The target is a phage tail assembly protein from Desulfovibrio.

Target sequence: MEVRTKVIILGTPLKVKEKEVLELTMREPLVEDMLEAAELAGDMSTAARLEVCTFAHLCDVPLADLLRMRQADYTKLQEAYGFLARSAPREEATCEKQCLSSENAPDGDGGK

Starting minibinder: SSENERINQEVLDEFLEEGIPDEEERAEIRKAFEEMKKHEGPLSRTAITIWIRYVLYKIRKAKA

Backbone model:
């Protein structure tokens, strides 16, 4: 089974494992990724920490390195996650009218 | 702040009403949110969504 990915172009180089990178690649989140991210977060009392841990896991970046990211670039991760988590396969790119695209987000049948 | 709480509550309510038909699950998530919001500042829609999915997973796992 193939997993969708999205490349995020960073405005500021980020040091990851002693090397600077100008882009990150986020994988489409699966249920097992949610579990791994929650394990990374450990004490899951906060939504903000769970979010950061989720992105670190999906991008395969150590949490400590991700935490040094500029907020402007971090916003790009949030956008990529929203795209990957709520989007069905790409055939929906041609949704013709807003009423037709009644938005069965987040991803799935979205019961009308 | 109370503005942040209102915004976070609106995102929570939107997701619960659209995505979780089971009233008991919605109530448990709202209860967990009340505890969490005491310590949270502004949250993105993404943070709230991720958190809700995880809490829902936990609730359903405990029932299995």
């Amino acid at each position: 089974m193939e997993v969708r990915t999205k490349v995020i172009i960073l405005g500021t180089p980020l040091k990851v494992k002693e090397k600077e990178v100008l882009e990150l690649t986020m994988r489409e989140p699966l249920v097992e990724d949610m579990l791994e991210a929650a394990e990374l977060a450990g004490d899951m009392s906060t939504a903000a920490r769970l979010e950061v841990c989720t992105f670190a896991h999906l991008c395969d970046v150590p949490l400590a390195d991700l935490l040094r990211m500029r907020q402007a670039d971090y916003t790009k991760l949030q956008e990529a996650y929203g795209f990957l988590a709520r989007s069905a396969p790409r055939e929906e790119a041609t949704c013709e009218k807003q009423c037709l695209s009644s938005e069965n987000a987040p991803d799935g049948d979205g019961g009308k | 702040s109370s503005e942040n709480e209102r915004i976070n509550q609106e995102v929570l309510d939107e997701f619960l009403e659209e995505g979780i038909p089971d009233e008991e699950e919605r109530a448990e998530i709202r209860k967990a949110f009340e505890e969490m919001k005491k310590h949270e500042g502004p949250l993105s829609r993404t943070a709230i969504t991720i958190w809700i999915r995880y809490v829902l997973y936990k609730i359903r796992k405990a029932k299995a």

Every structure and binding change here is computed by a model, not measured.

## Variant 1

We begin with two replacements in the binder's third helix, p.Ala47Phe and p.Ile50Gln. Ala47 touches target Ala47 and Glu51, hydrogen-bonding to the latter through its backbone, while Ile50 contacts target Leu50, Glu51, Thr54 and Tyr81. Against the parent sequence, our best design so far, the predicted outcome is a large loss. No reliable binding arrangement emerges. Added bulk, added polarity or both could be responsible.

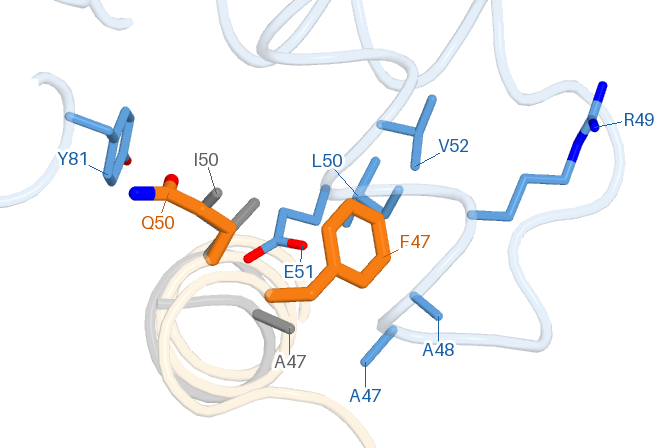
p.Ala47Phe and p.Ile50Gln overlaid on the earlier pose near target Ala47, Leu50, Glu51 and Tyr81, with old side chains gray, new ones orange and target residues blue. Throughout, dashed lines are the polar contacts of just the one model drawn; the text counts only contacts that most of the models share.

## Variant 2

Binder Tyr54, on the same helix, lies against target Met34, Ala38, Met44 and Leu50. Given p.Tyr54Glu, the variant is expected to fall short of the parent in binding. Glutamate retains only target Leu50, probably because a short, charged side chain covers this greasy patch poorly.

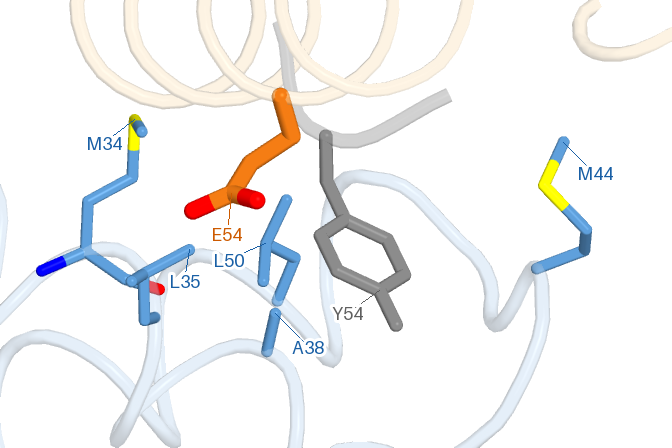
p.Tyr54Glu beside target Met34, Ala38, Met44 and Leu50.

## Variant 3

With p.Ile50Thr, we alter just the binder residue touching target Leu50, Glu51, Thr54 and Tyr81. Our screen predicts much weaker binding, and the binder's placement becomes uncertain. Threonine branches like isoleucine but is smaller and polar, so it likely leaves the site underfilled.

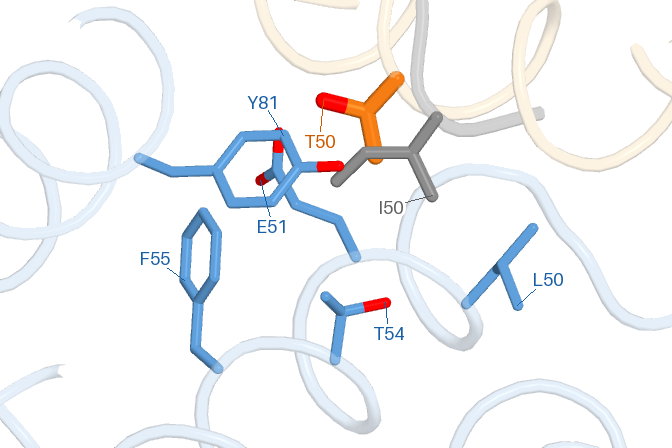
p.Ile50Thr among target Leu50, Glu51, Thr54 and Tyr81.

## Variant 4

Binder Arg53, in the third helix, only grazes target Met34 and Ala85. For p.Arg53Tyr, the computed effect on binding is unfavorable, with no dependable pose. Such faint contacts explain little, though arginine's charge or flexibility may matter.

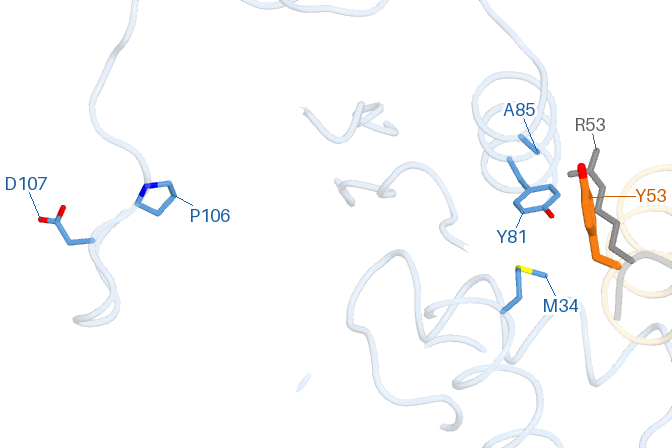
p.Arg53Tyr near target Met34, Tyr81 and Ala85.

## Variant 5

Next come p.Met36Leu and p.Glu40Asp. Binder Met36, in the second helix, touches target Ala47. Glu40, in the following loop, meets target Thr46 and hydrogen-bonds to the backbone of target Ala47. The predicted binding outcome is a wash. Both new residues keep those interactions, plausibly because each preserves the original chemistry, although binder Leu43 loses touch with target Ala48.

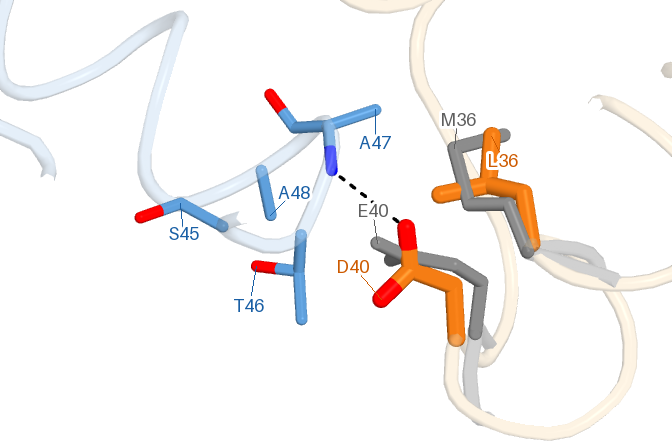
p.Met36Leu and p.Glu40Asp beside target Thr46, Ala47 and Ala48.

## Variant 6

In the binder's loop, Glu40 engages target Thr46 and Ala47, and Ser44 hydrogen-bonds to target Glu51 and Gln78. Given p.Glu40Arg and p.Ser44Thr, binding is expected to fall far below the parent's. The model cannot place this binder convincingly. Arginine cannot accept a backbone hydrogen bond as glutamate does, and threonine's extra methyl may crowd its partners, but we cannot separate the two.

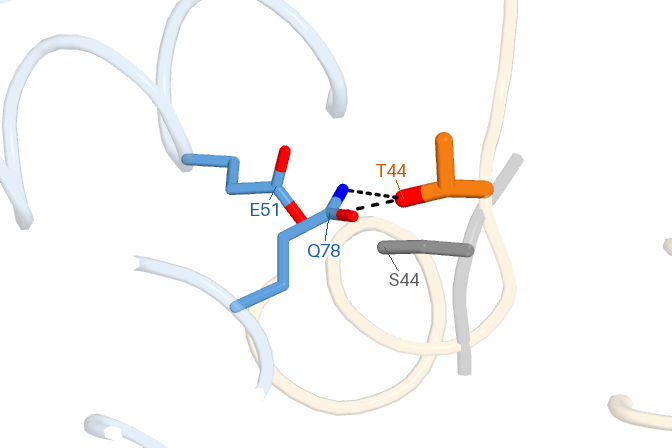
p.Ser44Thr beside target Glu51 and Gln78.

## Variant 7

Now p.Glu40Asp appears alone, shortening the binder side chain that reaches target Thr46 and the backbone of target Ala47. Binding is predicted to stay about the same. Aspartate still touches target Thr46, but the hydrogen bond disappears, as does binder Leu43's contact with target Ala48. That particular bond therefore seems dispensable.

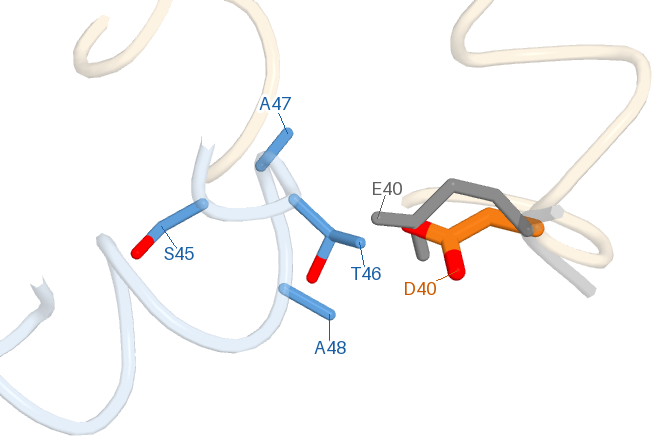
p.Glu40Asp beside target Thr46, Ala47 and Ala48.

## Variant 8

Binder Ala47 nestles against target Ala47 and Glu51. For p.Ala47His, the modelled effect on binding is strongly unfavorable, and no trustworthy complex forms. Where the binder's backbone comes close enough to hydrogen-bond, there is probably no room for a ring.

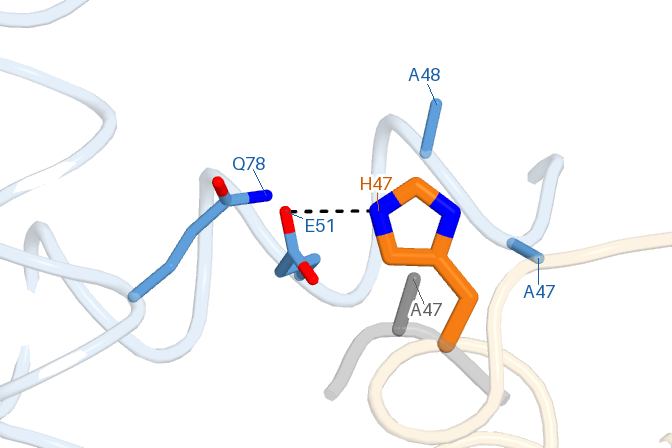
p.Ala47His near target Ala47, Ala48, Glu51 and Gln78.

## Variant 9

With p.Ala47Arg, a positive charge replaces the binder methyl beside target Ala47 and Glu51. The predicted binding outcome is a loss relative to the parent. The pose is uncertain, so we have no evidence of a salt bridge to target Glu51. Arginine's bulk may outweigh any attraction.

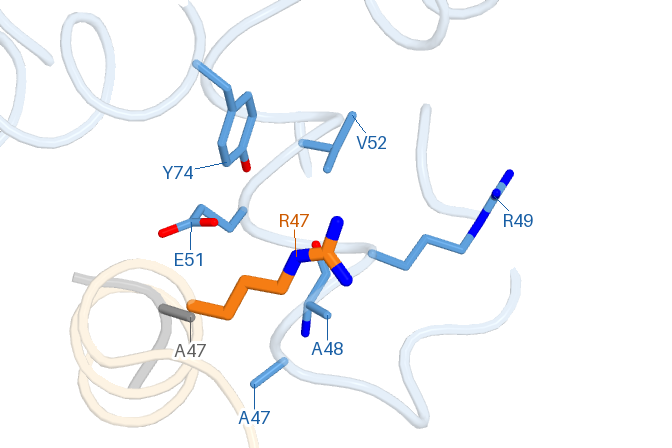
p.Ala47Arg overlaid on the earlier pose near target Ala47, Glu51 and Val52.

## Variant 10

Here p.Glu40Asn neutralizes the binder's contact with target Thr46 and Ala47, while p.Tyr54Phe removes the hydroxyl from the ring touching target Met34, Ala38, Met44 and Leu50. The variant is expected to trail the parent in binding, and its position is unresolved. Either the charge or the hydroxyl might contribute.

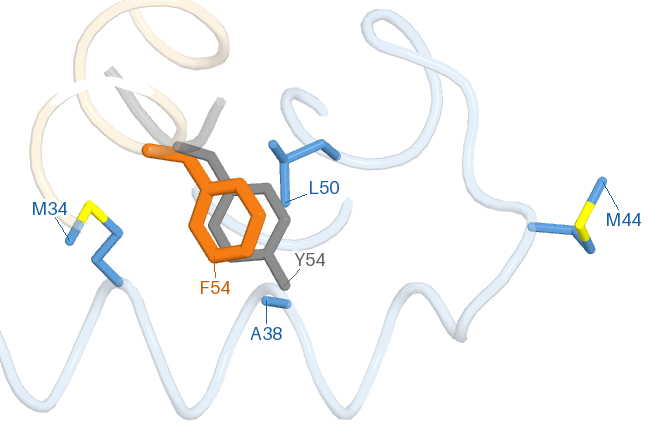
p.Tyr54Phe beside target Met34, Ala38, Met44 and Leu50.

## Variant 11

We now pair p.Ile50Leu with p.Tyr54Phe. The original binder residues share target Leu50, with Ile50 also reaching target Tyr81 and Tyr54 reaching target Met34. The screen predicts sharply weakened binding, without a credible pose. Both positions remain hydrophobic, which suggests that greasiness alone is insufficient.

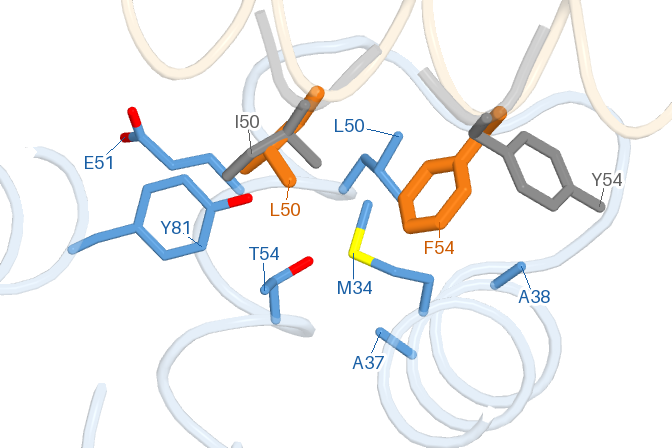
p.Ile50Leu and p.Tyr54Phe near target Met34, Ala38, Leu50 and Tyr81.

## Variant 12

With p.Ala47Gly, the binder gives up the methyl facing target Ala47 and Glu51. The computed effect on binding is unfavorable, and the placement is doubtful. Glycine offers less packing surface and tends to loosen helices. Since larger residues also fare worse, alanine seems to be just the size this spot takes.

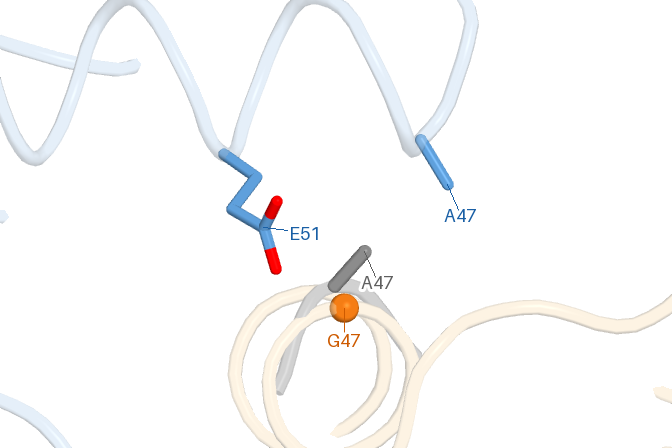
p.Ala47Gly beside target Ala47 and Glu51.

## Variant 13

This variant combines p.Gly41Ala and p.Arg53Glu. Binder Gly41, in the loop, has no lasting target contact, and Arg53 brushes target Met34 and Ala85. The predicted outcome is a heavy loss in binding, with no well-defined complex. Alanine may restrict the loop, or the reversed charge may suit this acidic target poorly. The contacts cannot decide.

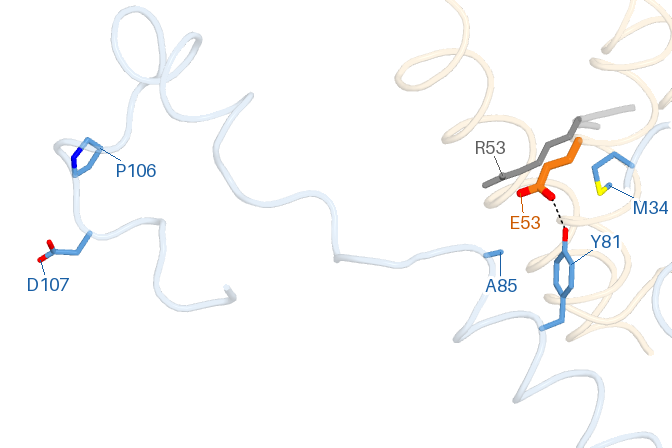
p.Arg53Glu near target Met34, Ala85 and Asp107.

## Variant 14

We take p.Ile50Leu by itself, at the binder position contacting target Leu50, Glu51, Thr54 and Tyr81. This variant is expected to bind far less well than the parent, and it finds no reliable pose. Leucine is isoleucine's isomer, so branching shape probably matters. This replacement could also account for variant 11 without any help from p.Tyr54Phe.

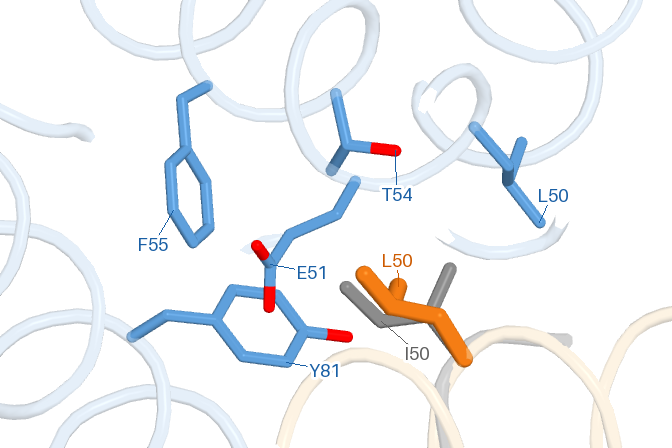
p.Ile50Leu among target Leu50, Glu51, Thr54 and Tyr81.

## Variant 15

In the binder's first helix, p.Asn8Glu replaces a residue with no consistent target contact. Our screen predicts much stronger binding, and this becomes the parent sequence. Glu8 makes no steady contact either, but the pose shifts. The contacts do not explain the gain; glutamate favors helices more than asparagine does and may stabilize the fold.

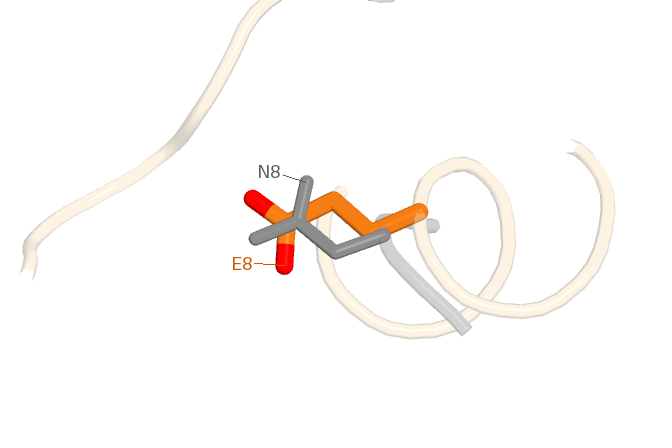
p.Asn8Glu with the old binder overlaid on the new pose and no target residue close enough to draw.

## Variant 16

Keeping Glu8, we add p.Glu18Arg and p.Gly19Asn at the end of the first helix, where neither binder residue steadily touches the target. The modelled effect on binding is favorable, and both carry forward into the parent. The pose moves again, still without stable contacts from either position. Altered charge or helix capping might help, but neither replacement can claim the credit alone.

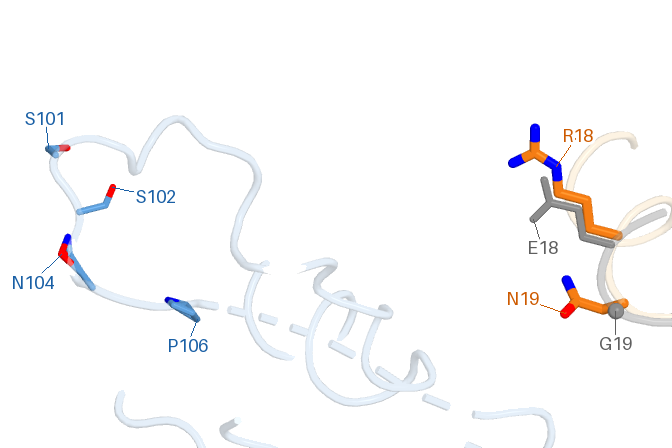
p.Glu18Arg and p.Gly19Asn near target Ser101, Ser102, Asn104 and Pro106.

## Variant 17

In the updated parent, binder Ile50 still touches target Leu50, Glu51, Thr54 and Tyr81. For p.Ile50Phe, the predicted binding outcome is a large loss, and the model settles on no clear arrangement. A broad ring, like the smaller and differently branched alternatives, apparently mismatches a site that fits isoleucine.

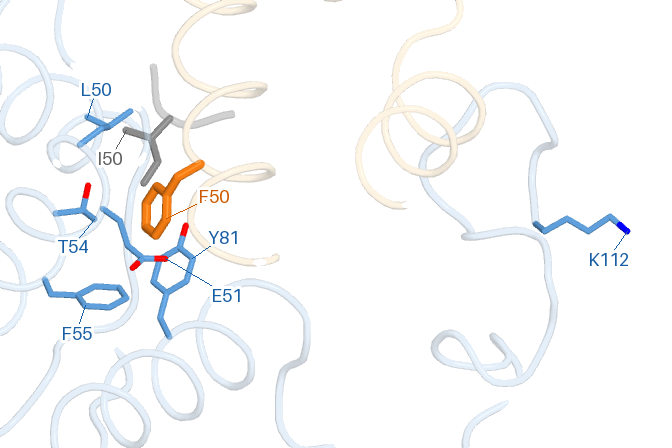
p.Ile50Phe among target Leu50, Glu51, Thr54 and Tyr81.

## Variant 18

Binder Ser44 hydrogen-bonds to target Glu51 and Gln78, and binder Ala47 meets that same glutamate through packing and a backbone hydrogen bond. Given p.Ser44Arg and p.Ala47Gln, the variant is expected to fall well short of the parent in binding. Its pose is unreliable. Either longer side chain could crowd the start of the third helix.

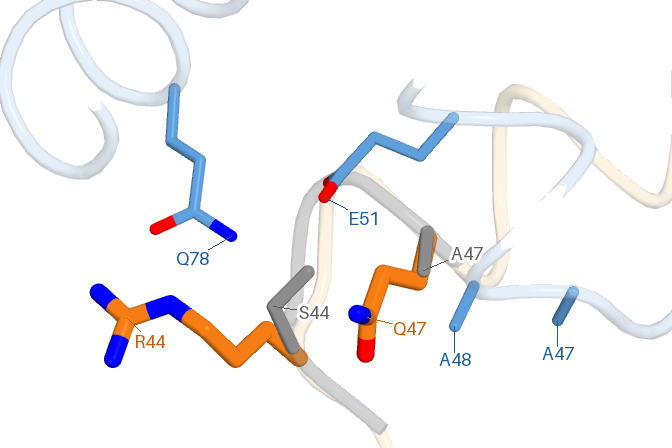
p.Ser44Arg and p.Ala47Gln near target Ala47, Glu51 and Gln78.

## Variant 19

With p.Asp13Asn, we remove a charge from a first-helix binder residue that lacks regular target contact. Binding is predicted to be essentially unchanged, and the parent stays. Asparagine also remains clear of the interface, which likely explains the indifference.

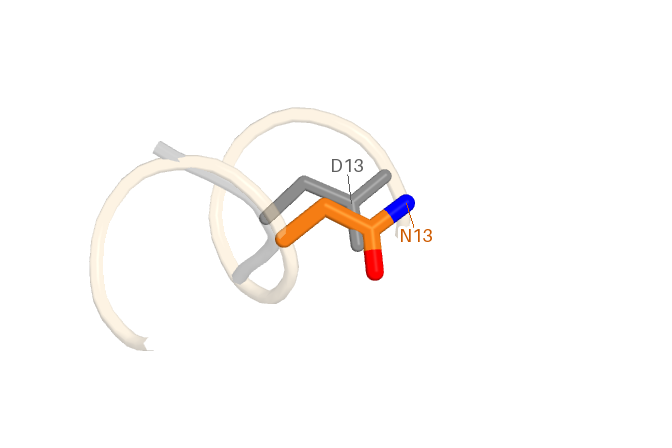
p.Asp13Asn, with no target residue close enough to draw.

## What the predictions favor

The best design overall is variant 16, carrying p.Asn8Glu, p.Glu18Arg and p.Gly19Asn. Its interface is modelled with confidence, and it is predicted to bind far better than the starting design.

Final sequence: SSENERIEQEVLDEFLERNIPDEEERAEIRKAFEEMKKHEGPLSRTAITIWIRYVLYKIRKAKA

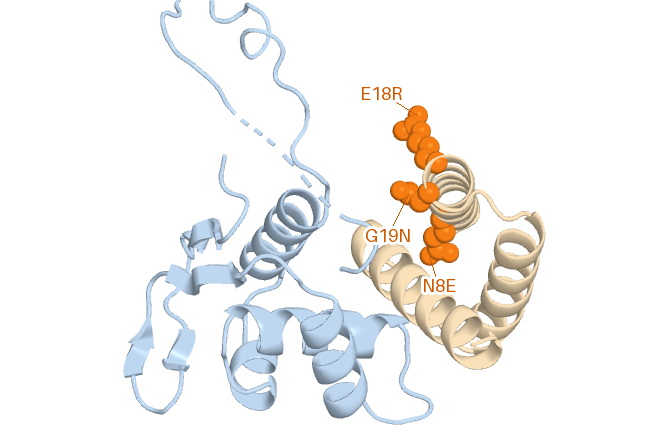
The final complex, with the target pale blue, the binder pale orange and side chains that differ from the start as orange spheres.

The predictions favor a close fit along the binder's third helix and the loop before it. Position 50 wants isoleucine against target Leu50, Glu51, Thr54 and Tyr81, and position 47 wants alanine beside target Glu51. Binder Ser44 and Thr46 also hydrogen-bond to that glutamate, although Ser44 is only varied in combination and Thr46 never is varied.

Position 54 prefers tyrosine to glutamate over target Ala38 and Leu50. Position 53 does best as arginine, which in the final model touches target Lys112. Position 40 accepts either acidic residue near target Thr46, and position 36 tolerates leucine alongside Asp40. Binder Leu43, Trp51 and Tyr57 supply further hydrophobic contacts but remain untested.

For predicted binding, then, avoid resizing Ala47, reshaping Ile50 or putting an acid at position 54. Keep Glu8, Arg18 and Asn19, since the computed gains all come from the first helix, at positions with no steady hold on the target.